# Greasy Groove, Charged Rim: Notes on a Helicase Minibinder

The target is an RNA helicase from Gammaproteobacteria, perhaps only one domain of it. The site poses a mixed chemical problem: a hydrophobic strip along target helices, bordered by acidic and basic side chains and by a loop rich in polar groups. A binder must bury greasy surface in the middle and match charges around the edge. The structures here are models, and every verdict on binding is a computed estimate of interface quality with no experiment behind it.

Target sequence: MDPRLARMVLEAQKHGCVREAMIITSALSIQDPRERPMDKQQASDEKHRRFHDKESDFLAFVNLWNYLGEQQKALSSNQFRRQCRVDFLNYLRVREWQDIYTQLRQVVKELGIPVNSEPAEYREIHIALLTGLLSHIGMKDAEKQEYTGARNARFSIFPRLRVVQETTQVDHGC

Starting minibinder, 68 residues: SNDREELETLEFKLFGKRYKLIIYRTKDGYIAELYEKIDGKYYQIAEFKAKTLQKLQDKVLKFLFRNN

In silico complex, binder last:
């Protein structure tokens, strides 16, 4: 597990949103499990509407997580996999998301960090997440300087938020 | 030689608005350009400069949460 994910969750402790942070940061570390096939965009959008949050992309992941938890309680393993297909959710990505969450939860347990039982406040969730994402850029920049001479590529642990490779090196031509 | 190098681009919806945040490293520190998507198009609404990422982060967060 990337220790930078753990640091983002630890920042969430200051804001009382450890649960939401574990869900959201693990979601951001994988490819989006919500699929939107070109020939079924309306159908997939309709299924995904139940996860939509009018205010925040980050809360949509919490809604999806809660839905998946309810489905796993109600369904057998085979039924759950089929339900993901019906909902236009990539099962392997859902499983990867759950695996990363489990790793984060184990770290939090080992460190004795309390996990909030009630939904955290909107403001606190977003301050914690944005603080963590911005701090991650600083860590990635330090690592990049070490490798720039050897390779001309950038790497991100958050592929949904990733930098486009070679897209903008602004040259001011002084 | 370049005056700035793009480090990261983040796109996200917050408070019902869709933002794009681009972070650059410069010789003297860091720059953040903040855009808002209005009618399908990104429009720069703010720019921040700081010597450290921590100070840049503080400025960006203060702006994003200025009304909330």
């Amino acid at each position: 597990m990337d220790p930078r994910l753990a640091r983002m969750v630890l920042e969430a402790q200051k804001h009382g949103c450890v649960r939401e942070a574990m869900i959201i940061t693990s979601a951001l570390s994988i490819q989006d499990p919500r699929e939107r096939p070109m020939d079924k965009q309306q159908a997939s959008d309709e299924k995904h509407r139940r996860f939509h949050d009018k205010e925040s992309d980050f809360l949509a992941f919490v809604n999806l997580w809660n839905y998946l938890g309810e489905q796993q309680k109600a369904l057998s393993s085979n039924q759950f996999r089929r339900q993901c297909r019906v909902d236009f959710l990539n099962y392997l990505r859902v499983r990867e998301w759950q695996d990363i969450y489990t790793q984060l939860r184990q770290v939090v347990k080992e460190l004795g960090i309390p996990v909030n039982s009630e939904p955290a406040e909107y403001r606190e969730i977003h301050i914690a997440l944005l603080t963590g994402l911005l701090s991650h850029i600083g860590m990635k920049d330090a690592e990049k300087q070490e490798y720039t001479g050897a390779r001309n590529a950038r790497f991100s642990i958050f592929p949904r938020l990733r930098v486009v490779q070679e897209t903008t090196q602004v040259d001011h031509g002084c | 030689s370049n005056d700035r190098e793009e480090l990261e681009t983040l796109e996200f919806k917050l408070f019902g608005k869709r933002y794009k945040l681009i972070i650059y490293r410069t010789k003297d520190g860091y720059i953040a350009e903040l855009y808002e998507k209005i009618d399908g198009k990104y429009y720069q609404i703010a720019e921040f400069k700081a010597k450290t990422l921590q100070k840049l982060q503080d400025k960006v967060l203060k702006f994003l949460f200025r009304n909330n």

The binder has four strands and one helix. Its Phe12, Leu61 and Phe65 meet the greasy strip around target Leu130, while Lys13 lies along the target loop from Asp53 to Asp57. At the rim, binder Glu5 pairs with target Lys144, and binder Arg25 with target Asp141. This starting design is the first template; a swap is carried forward only when it beats the template of the moment.

## Leu7→Ile / Gln57→Phe

This design comes out level with the template in the prediction, so the template stays. In the template, Leu7 on the first strand touches target Ile137 and Asp141, and helix residue Gln57 lies against Thr131 and Leu134 while hydrogen-bonding to Ser135. Ile7 keeps only Asp141. Phe57 reaches Leu134 and Ile137 but has no hydrogen bond to Ser135, and the whole pose shifts. Perhaps the added greasy contact merely offsets the lost polar one, though the paired swaps cannot be separated.

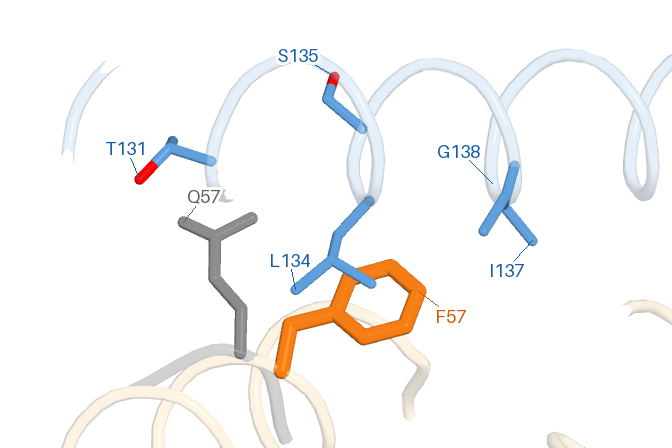
Close-up of Gln57→Phe, old side chain gray and new one orange, with target residues Thr131, Leu134, Ser135, Ile137 and Gly138 in blue. Only one of the repeated predictions is pictured each time, with dashes for its possible hydrogen bonds; the text goes by what most predictions agree on, which may be fewer bonds.

## Glu11→Asn / Gln57→Arg

Predicted binding is improved, and this pair becomes the new template. Glu11, on the first strand, only grazes target Leu161; Asn11 forms a backbone-to-backbone hydrogen bond with it. Arg57 keeps everything Gln57 had: contact with Thr131 and Leu134, and the hydrogen bond to Ser135. Nearby, Leu61 now also reaches Leu134. A long, polar side chain plausibly suits position 57 because it can serve both the greasy and the polar neighbors, but the gain belongs to the pair, not to either swap alone.

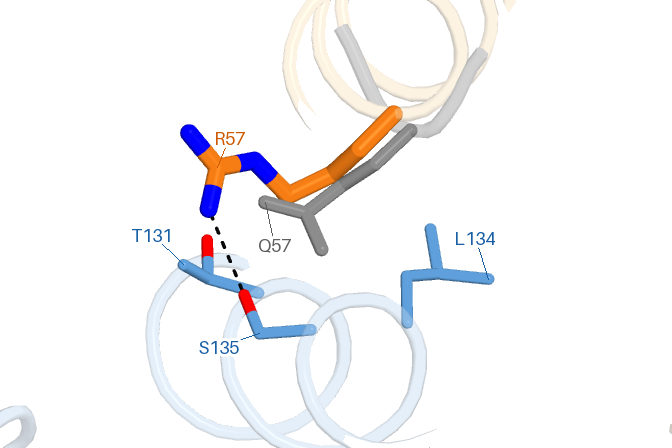
Close-up of Gln57→Arg beside target residues Thr131, Leu134 and Ser135.

## Lys13→Glu / Phe65→Ala

By the model, this design is far less likely to bind, and the template stands. Lys13, on the first strand, hydrogen-bonds through its side chain to the backbone of target Asp53, pairs backbone to backbone with Asp57, and lies along the loop between them. Phe65, near the end of the helix, covers target Arg123, His126, Ile127 and Leu130. With both changed, the model finds no placement it trusts, so there are no new contacts to read. Glu13 would put a negative charge among target acids, and Ala65 gives up a large ring; either could be the cause.

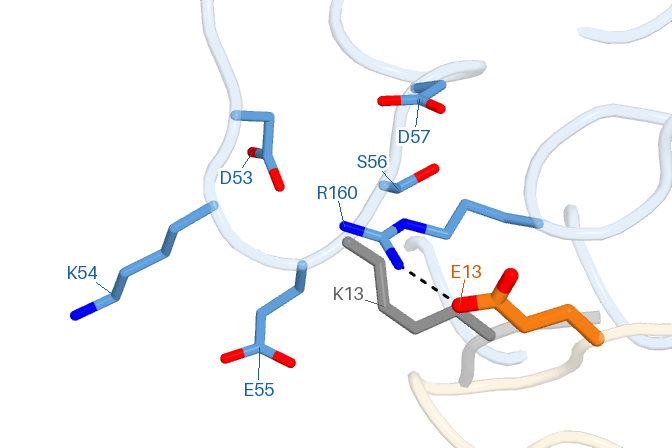
Close-up of Lys13→Glu with target residues Asp53, Lys54, Glu55, Ser56 and Asp57.

## Leu61→Tyr

This single swap is predicted to be very harmful, and the template is kept. Leu61 sits mid-interface on the binder helix, against target Leu130, Thr131 and Leu134. Tyr61 loses all three and touches Ile127 instead. Small gains elsewhere, such as Ile23 reaching Leu134, do not compensate. The likely reason is size: a bulky ring with a polar tip seems not to fit where a compact greasy side chain did.

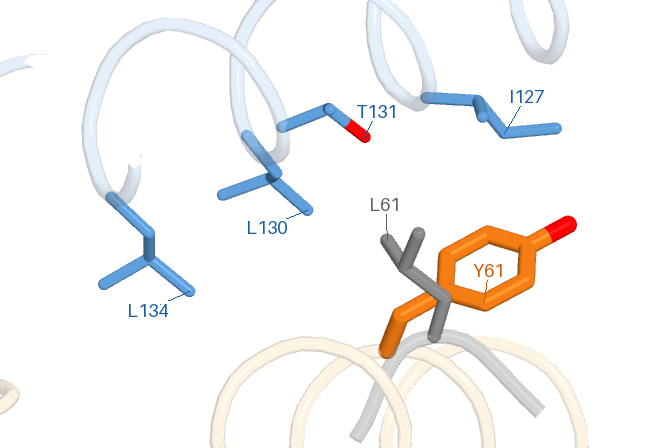
Close-up of Leu61→Tyr with target residues Ile127, Leu130, Thr131 and Leu134.

## Leu61→Ile

At the same position, this swap scores above the template and replaces it. Ile61 keeps the same three target neighbors, Leu130, Thr131 and Leu134, and the adjacent Val60 now touches Leu134 as well. Ile is as greasy as Leu and the same size but branches closer to the backbone, a shape that may sit better here. The contact at Val60 is a modest clue rather than a full explanation.

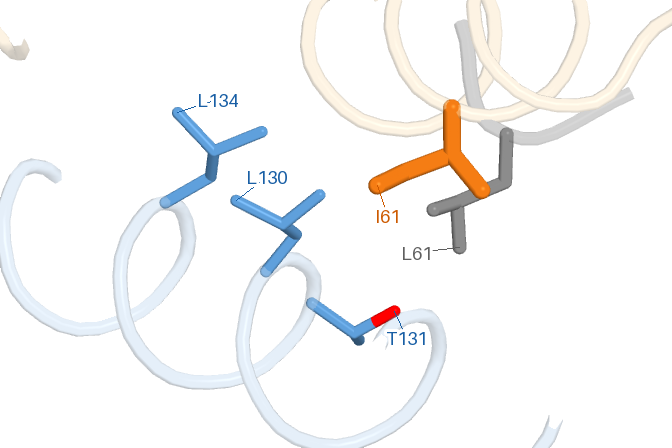
Close-up of Leu61→Ile with target residues Leu130, Thr131 and Leu134.

## Glu8→Val / Phe15→Tyr

Predicted binding is essentially unchanged, so neither swap is carried forward. Glu8, on the first strand, forms salt bridges with target Lys140 and Arg162, hydrogen-bonds to Ser156 and rests on Ile137. Val8 keeps only Ile137, as expected for a side chain with no charge. In the loop after that strand, Tyr15 keeps all the contacts of Phe15: backbone hydrogen bonds to Glu55 and Tyr122, and ring contact with Tyr122. Losing so much at position 8 without a penalty is puzzling, and the pair alone cannot say whether one swap hides the other.

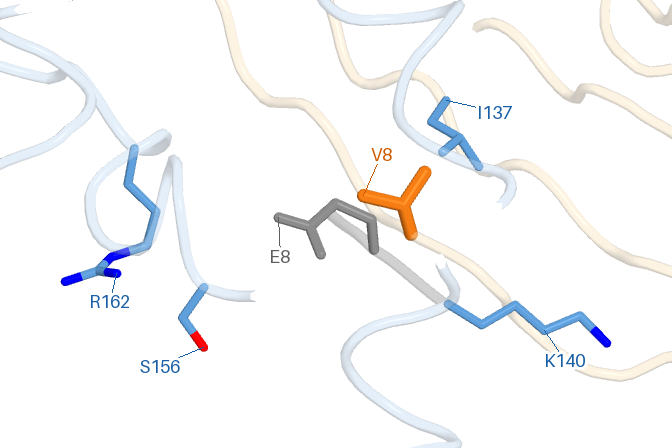
Close-up of Glu8→Val with target residues Ile137, Lys140, Ser156 and Arg162.

## Tyr42→Phe

The prediction sees no real difference, and the template remains. Tyr42, on the fourth strand, leans on target Glu166. Phe42 makes only glancing contact with Glu166, Gln169 and Asp171, and Glu8 loses its hydrogen bond to Ser156. Since Tyr42 makes no hydrogen bond to the target in the model, removing its hydroxyl probably costs little.

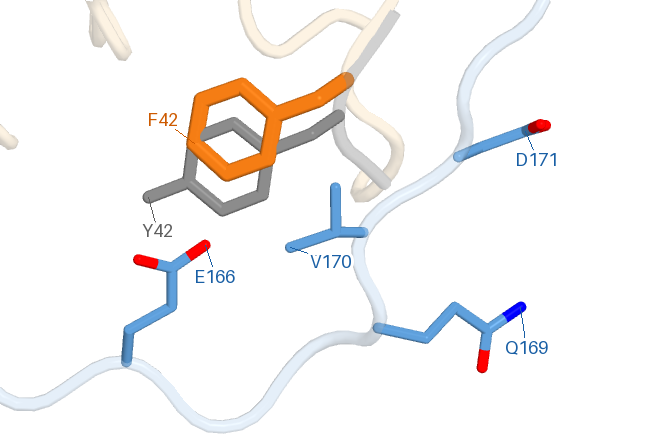
Close-up of Tyr42→Phe with target residues Glu166, Gln169, Val170 and Asp171.

## Glu8→Pro / Leu53→Val

This design, too, ranks alongside the template, which stays in place. Pro8 loses the salt bridges and the hydrogen bond of Glu8, leaving light touches on target Ile137 and Leu161. On the helix, Leu53 sits against Ile137 and Gly138, whereas the smaller Val53 only skims Leu134, Ser135 and Gly138. The pose shifts: Glu5 loses its salt bridge with Lys144, and Arg25 trades its own with Asp141 for a hydrogen bond to the backbone of Gly138. On contacts alone one would expect a drop, so they do not explain the result.

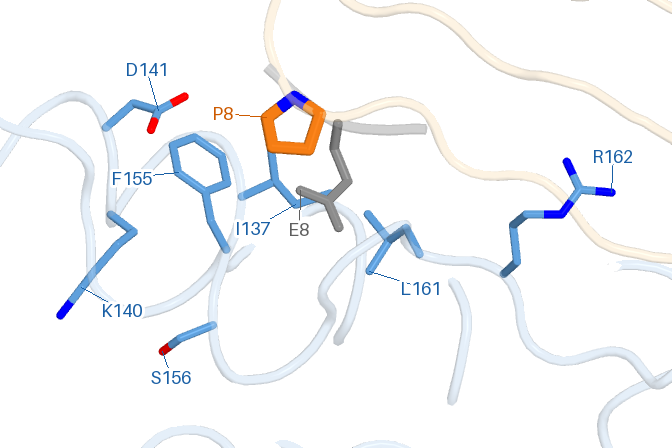
Close-up of Glu8→Pro with target residues Ile137, Lys140, Asp141, Ser156, Leu161 and Arg162.

## Phe15→Tyr

Tested by itself, this swap comes out ahead in the prediction and joins the template. Tyr15 again keeps the backbone hydrogen bonds to Glu55 and Tyr122 and the contact with the Tyr122 ring. Its hydroxyl has no listed partner, and Lys13 even loses some contact with Asp57, so the contacts do not account for the gain. The comparison with the earlier pair is instructive: Tyr15 alone helps, while Tyr15 with Val8 does not, which suggests that Val8 carries a cost.

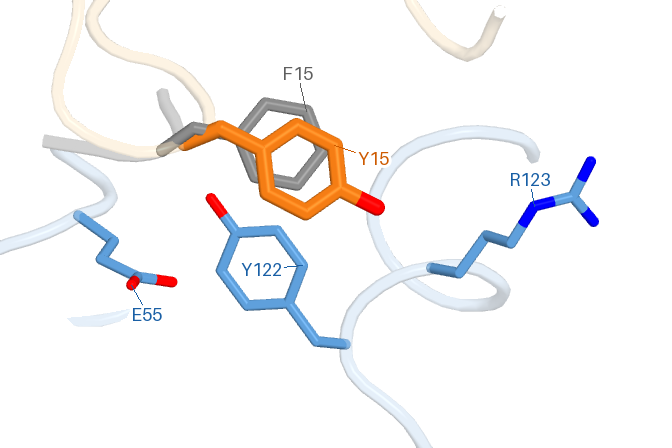
Close-up of Phe15→Tyr with target residues Glu55, Tyr122 and Arg123.

## Tyr35→Phe

This swap is predicted to be harmless but no improvement, and the template is unchanged. Position 35 is on the third strand, and neither Tyr35 nor Phe35 holds a steady contact with the target. A hydroxyl added or removed outside the interface has little to act on, which fits the flat result.

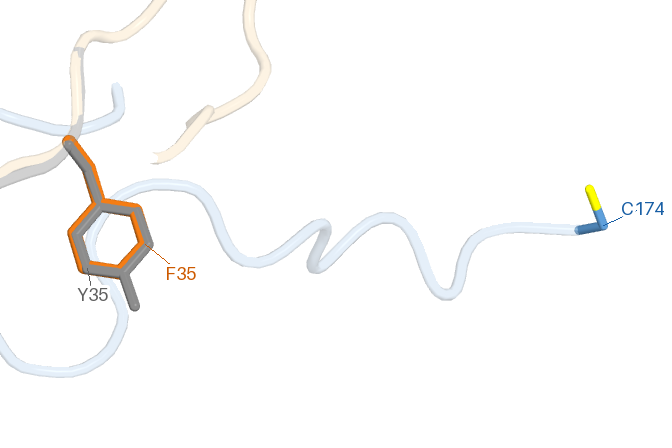
Close-up of Tyr35→Phe with target residue Cys174.

## Leu14→Gln / Ile23→Pro

Predicted binding is sharply reduced, and the template holds. Leu14, on the first strand, covers target Tyr122 and His126; Ile23, on the second, rests on Ile137. With Gln14 and Pro23 together, the model cannot place the binder with confidence. Proline commonly disrupts strands, and Gln puts a polar group where a greasy one was, so both are suspects and neither can be singled out.

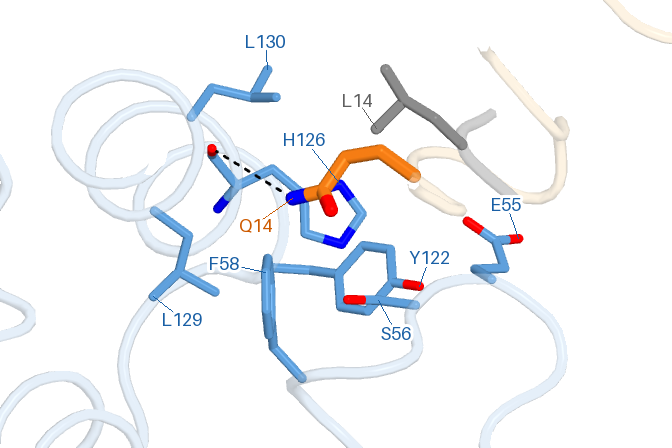
Close-up of Leu14→Gln with target residues Glu55, Ser56, Phe58, Tyr122, His126 and Leu130.

## Lys13→Asn

This design scores below the template and is set aside. Lys13 hydrogen-bonds through its side chain to the backbone of target Asp53, and its own backbone bonds to Asp57. Asn13 has neither bond, only brushing Glu55, Ser56, Asp57 and His126, and neighboring Phe12 loses Phe58. Asn is shorter and uncharged, so it probably suits this acidic loop less well than Lys.

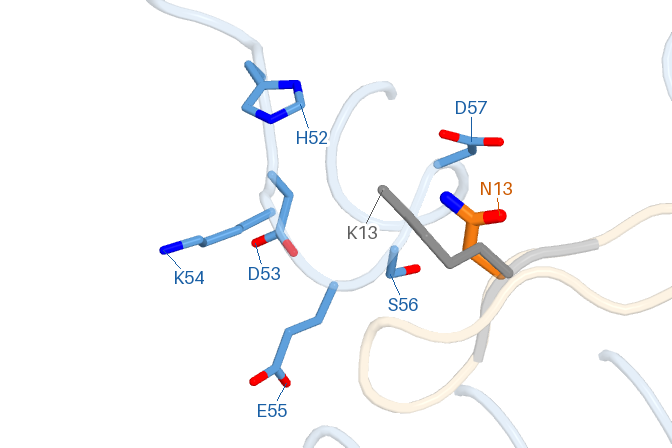
Close-up of Lys13→Asn with target residues His52, Asp53, Lys54, Glu55, Ser56 and Asp57.

## Phe12→Ile / Lys13→Asn

Here again the design comes out behind, and the template is retained. Ile12 still meets target Leu130 but loses Phe58, perhaps because it lacks the reach of the aromatic ring. Asn13 now sits against Glu55, Ser56 and Asp57 and hydrogen-bonds to Asp57, yet the bond to Asp53 is missing. Asn13 is already harmful alone, so this pair shows only that Ile12 does not rescue it.

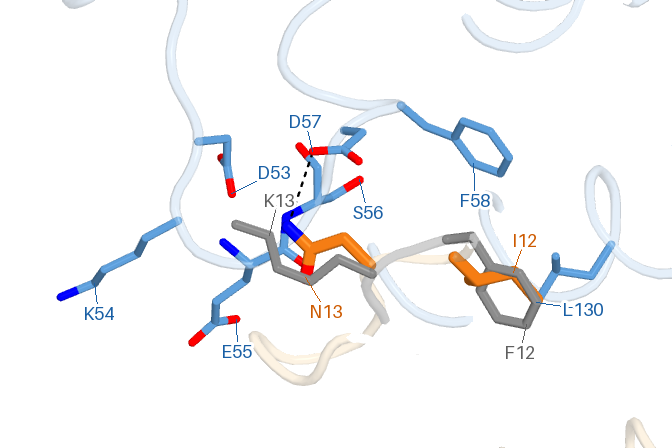
Close-up of Phe12→Ile and Lys13→Asn with target residues Asp53, Lys54, Glu55, Ser56, Asp57, Phe58 and Leu130.

## Phe65→Leu

By the model, this lone swap makes binding far less likely, and the template survives. Phe65 covers target Arg123, His126, Ile127 and Leu130. With Leu65 the model loses any trustworthy pose. Leu is greasy too, so greasiness alone seems insufficient; the larger, flat aromatic ring is probably what this spot needs.

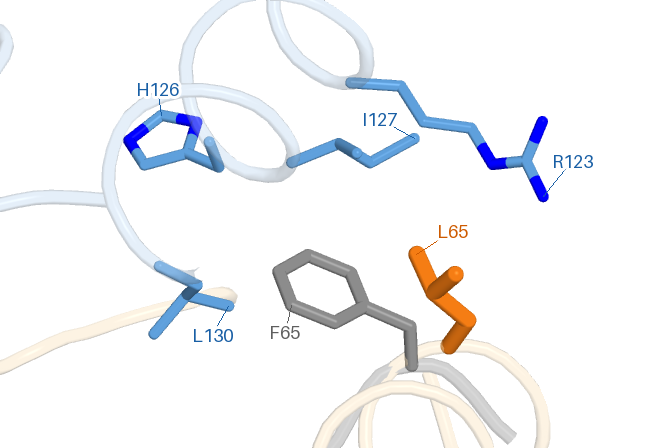
Close-up of Phe65→Leu with target residues Arg123, His126, Ile127 and Leu130.

## Phe12→Pro

This swap is predicted to be harmful, and the template is not replaced. Phe12 touches target Phe58 and Leu130; Pro12 ends up against Thr131 and Leu134 in a different overall pose. Proline brings no aromatic ring and fits poorly in a strand, a plausible reason for the rearrangement.

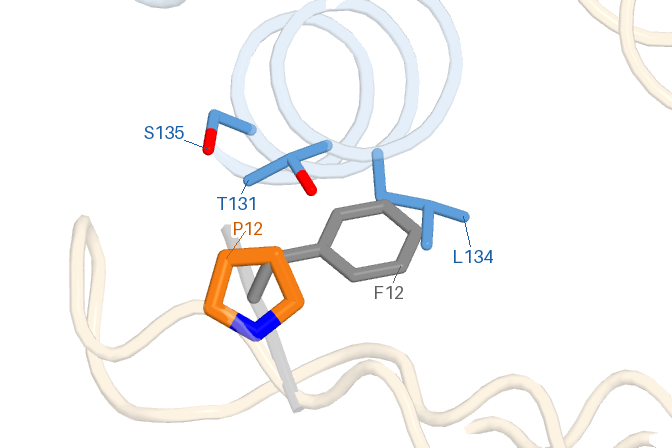
Close-up of Phe12→Pro, the old binder laid onto the new pose, with target residues Thr131, Leu134 and Ser135.

## The design that remains

The best design carries Asn11, Tyr15, Arg57 and Ile61, and is predicted to be far better than the starting one, with a confidently modelled interface.

Final sequence: SNDREELETLNFKLYGKRYKLIIYRTKDGYIAELYEKIDGKYYQIAEFKAKTLQKLRDKVIKFLFRNN

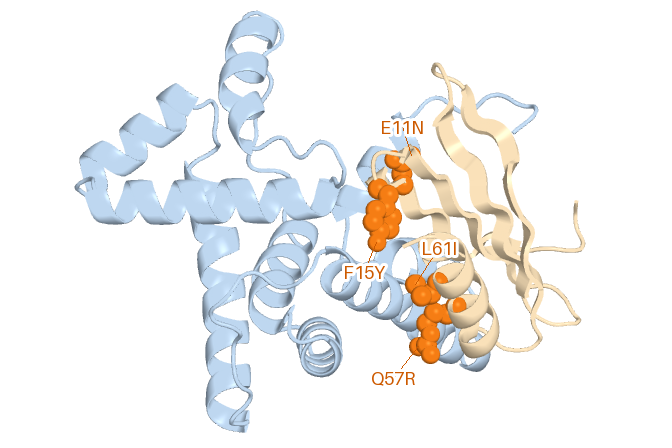
The whole final complex, target pale blue and binder pale orange, with the side chains that differ from the start as orange spheres.

## What this target wants from a binder

The predictions favor a greasy core with one firm aromatic anchor. Position 65 calls for Phe: Leu alone fails badly, and Ala fails in a pair. Position 61 wants a compact aliphatic side chain, Ile over Leu, and not Tyr. Position 12 favors Phe over Pro; Ile is untested alone. Leu14 and Ile23 are best left greasy, though their only test changed both together.

Around the core, position 13 favors Lys, facing the acidic loop; Asn is worse, and Glu is suspect from a paired test. Position 15 favors Tyr over Phe. At 57, Arg looks good, but its gain came together with Asn11. Glu8 is more ambiguous: its replacements cost nothing overall in pairs, yet Val8 seems to cancel the benefit of Tyr15. The hydroxyls at 35 and 42 appear dispensable.

The predictions advise against proline in the strands that line the interface, shrinking the ring at 65, and placing a bulky ring at 61. They also teach caution: contact lists often miss why a design gains, and paired swaps can conceal opposing effects.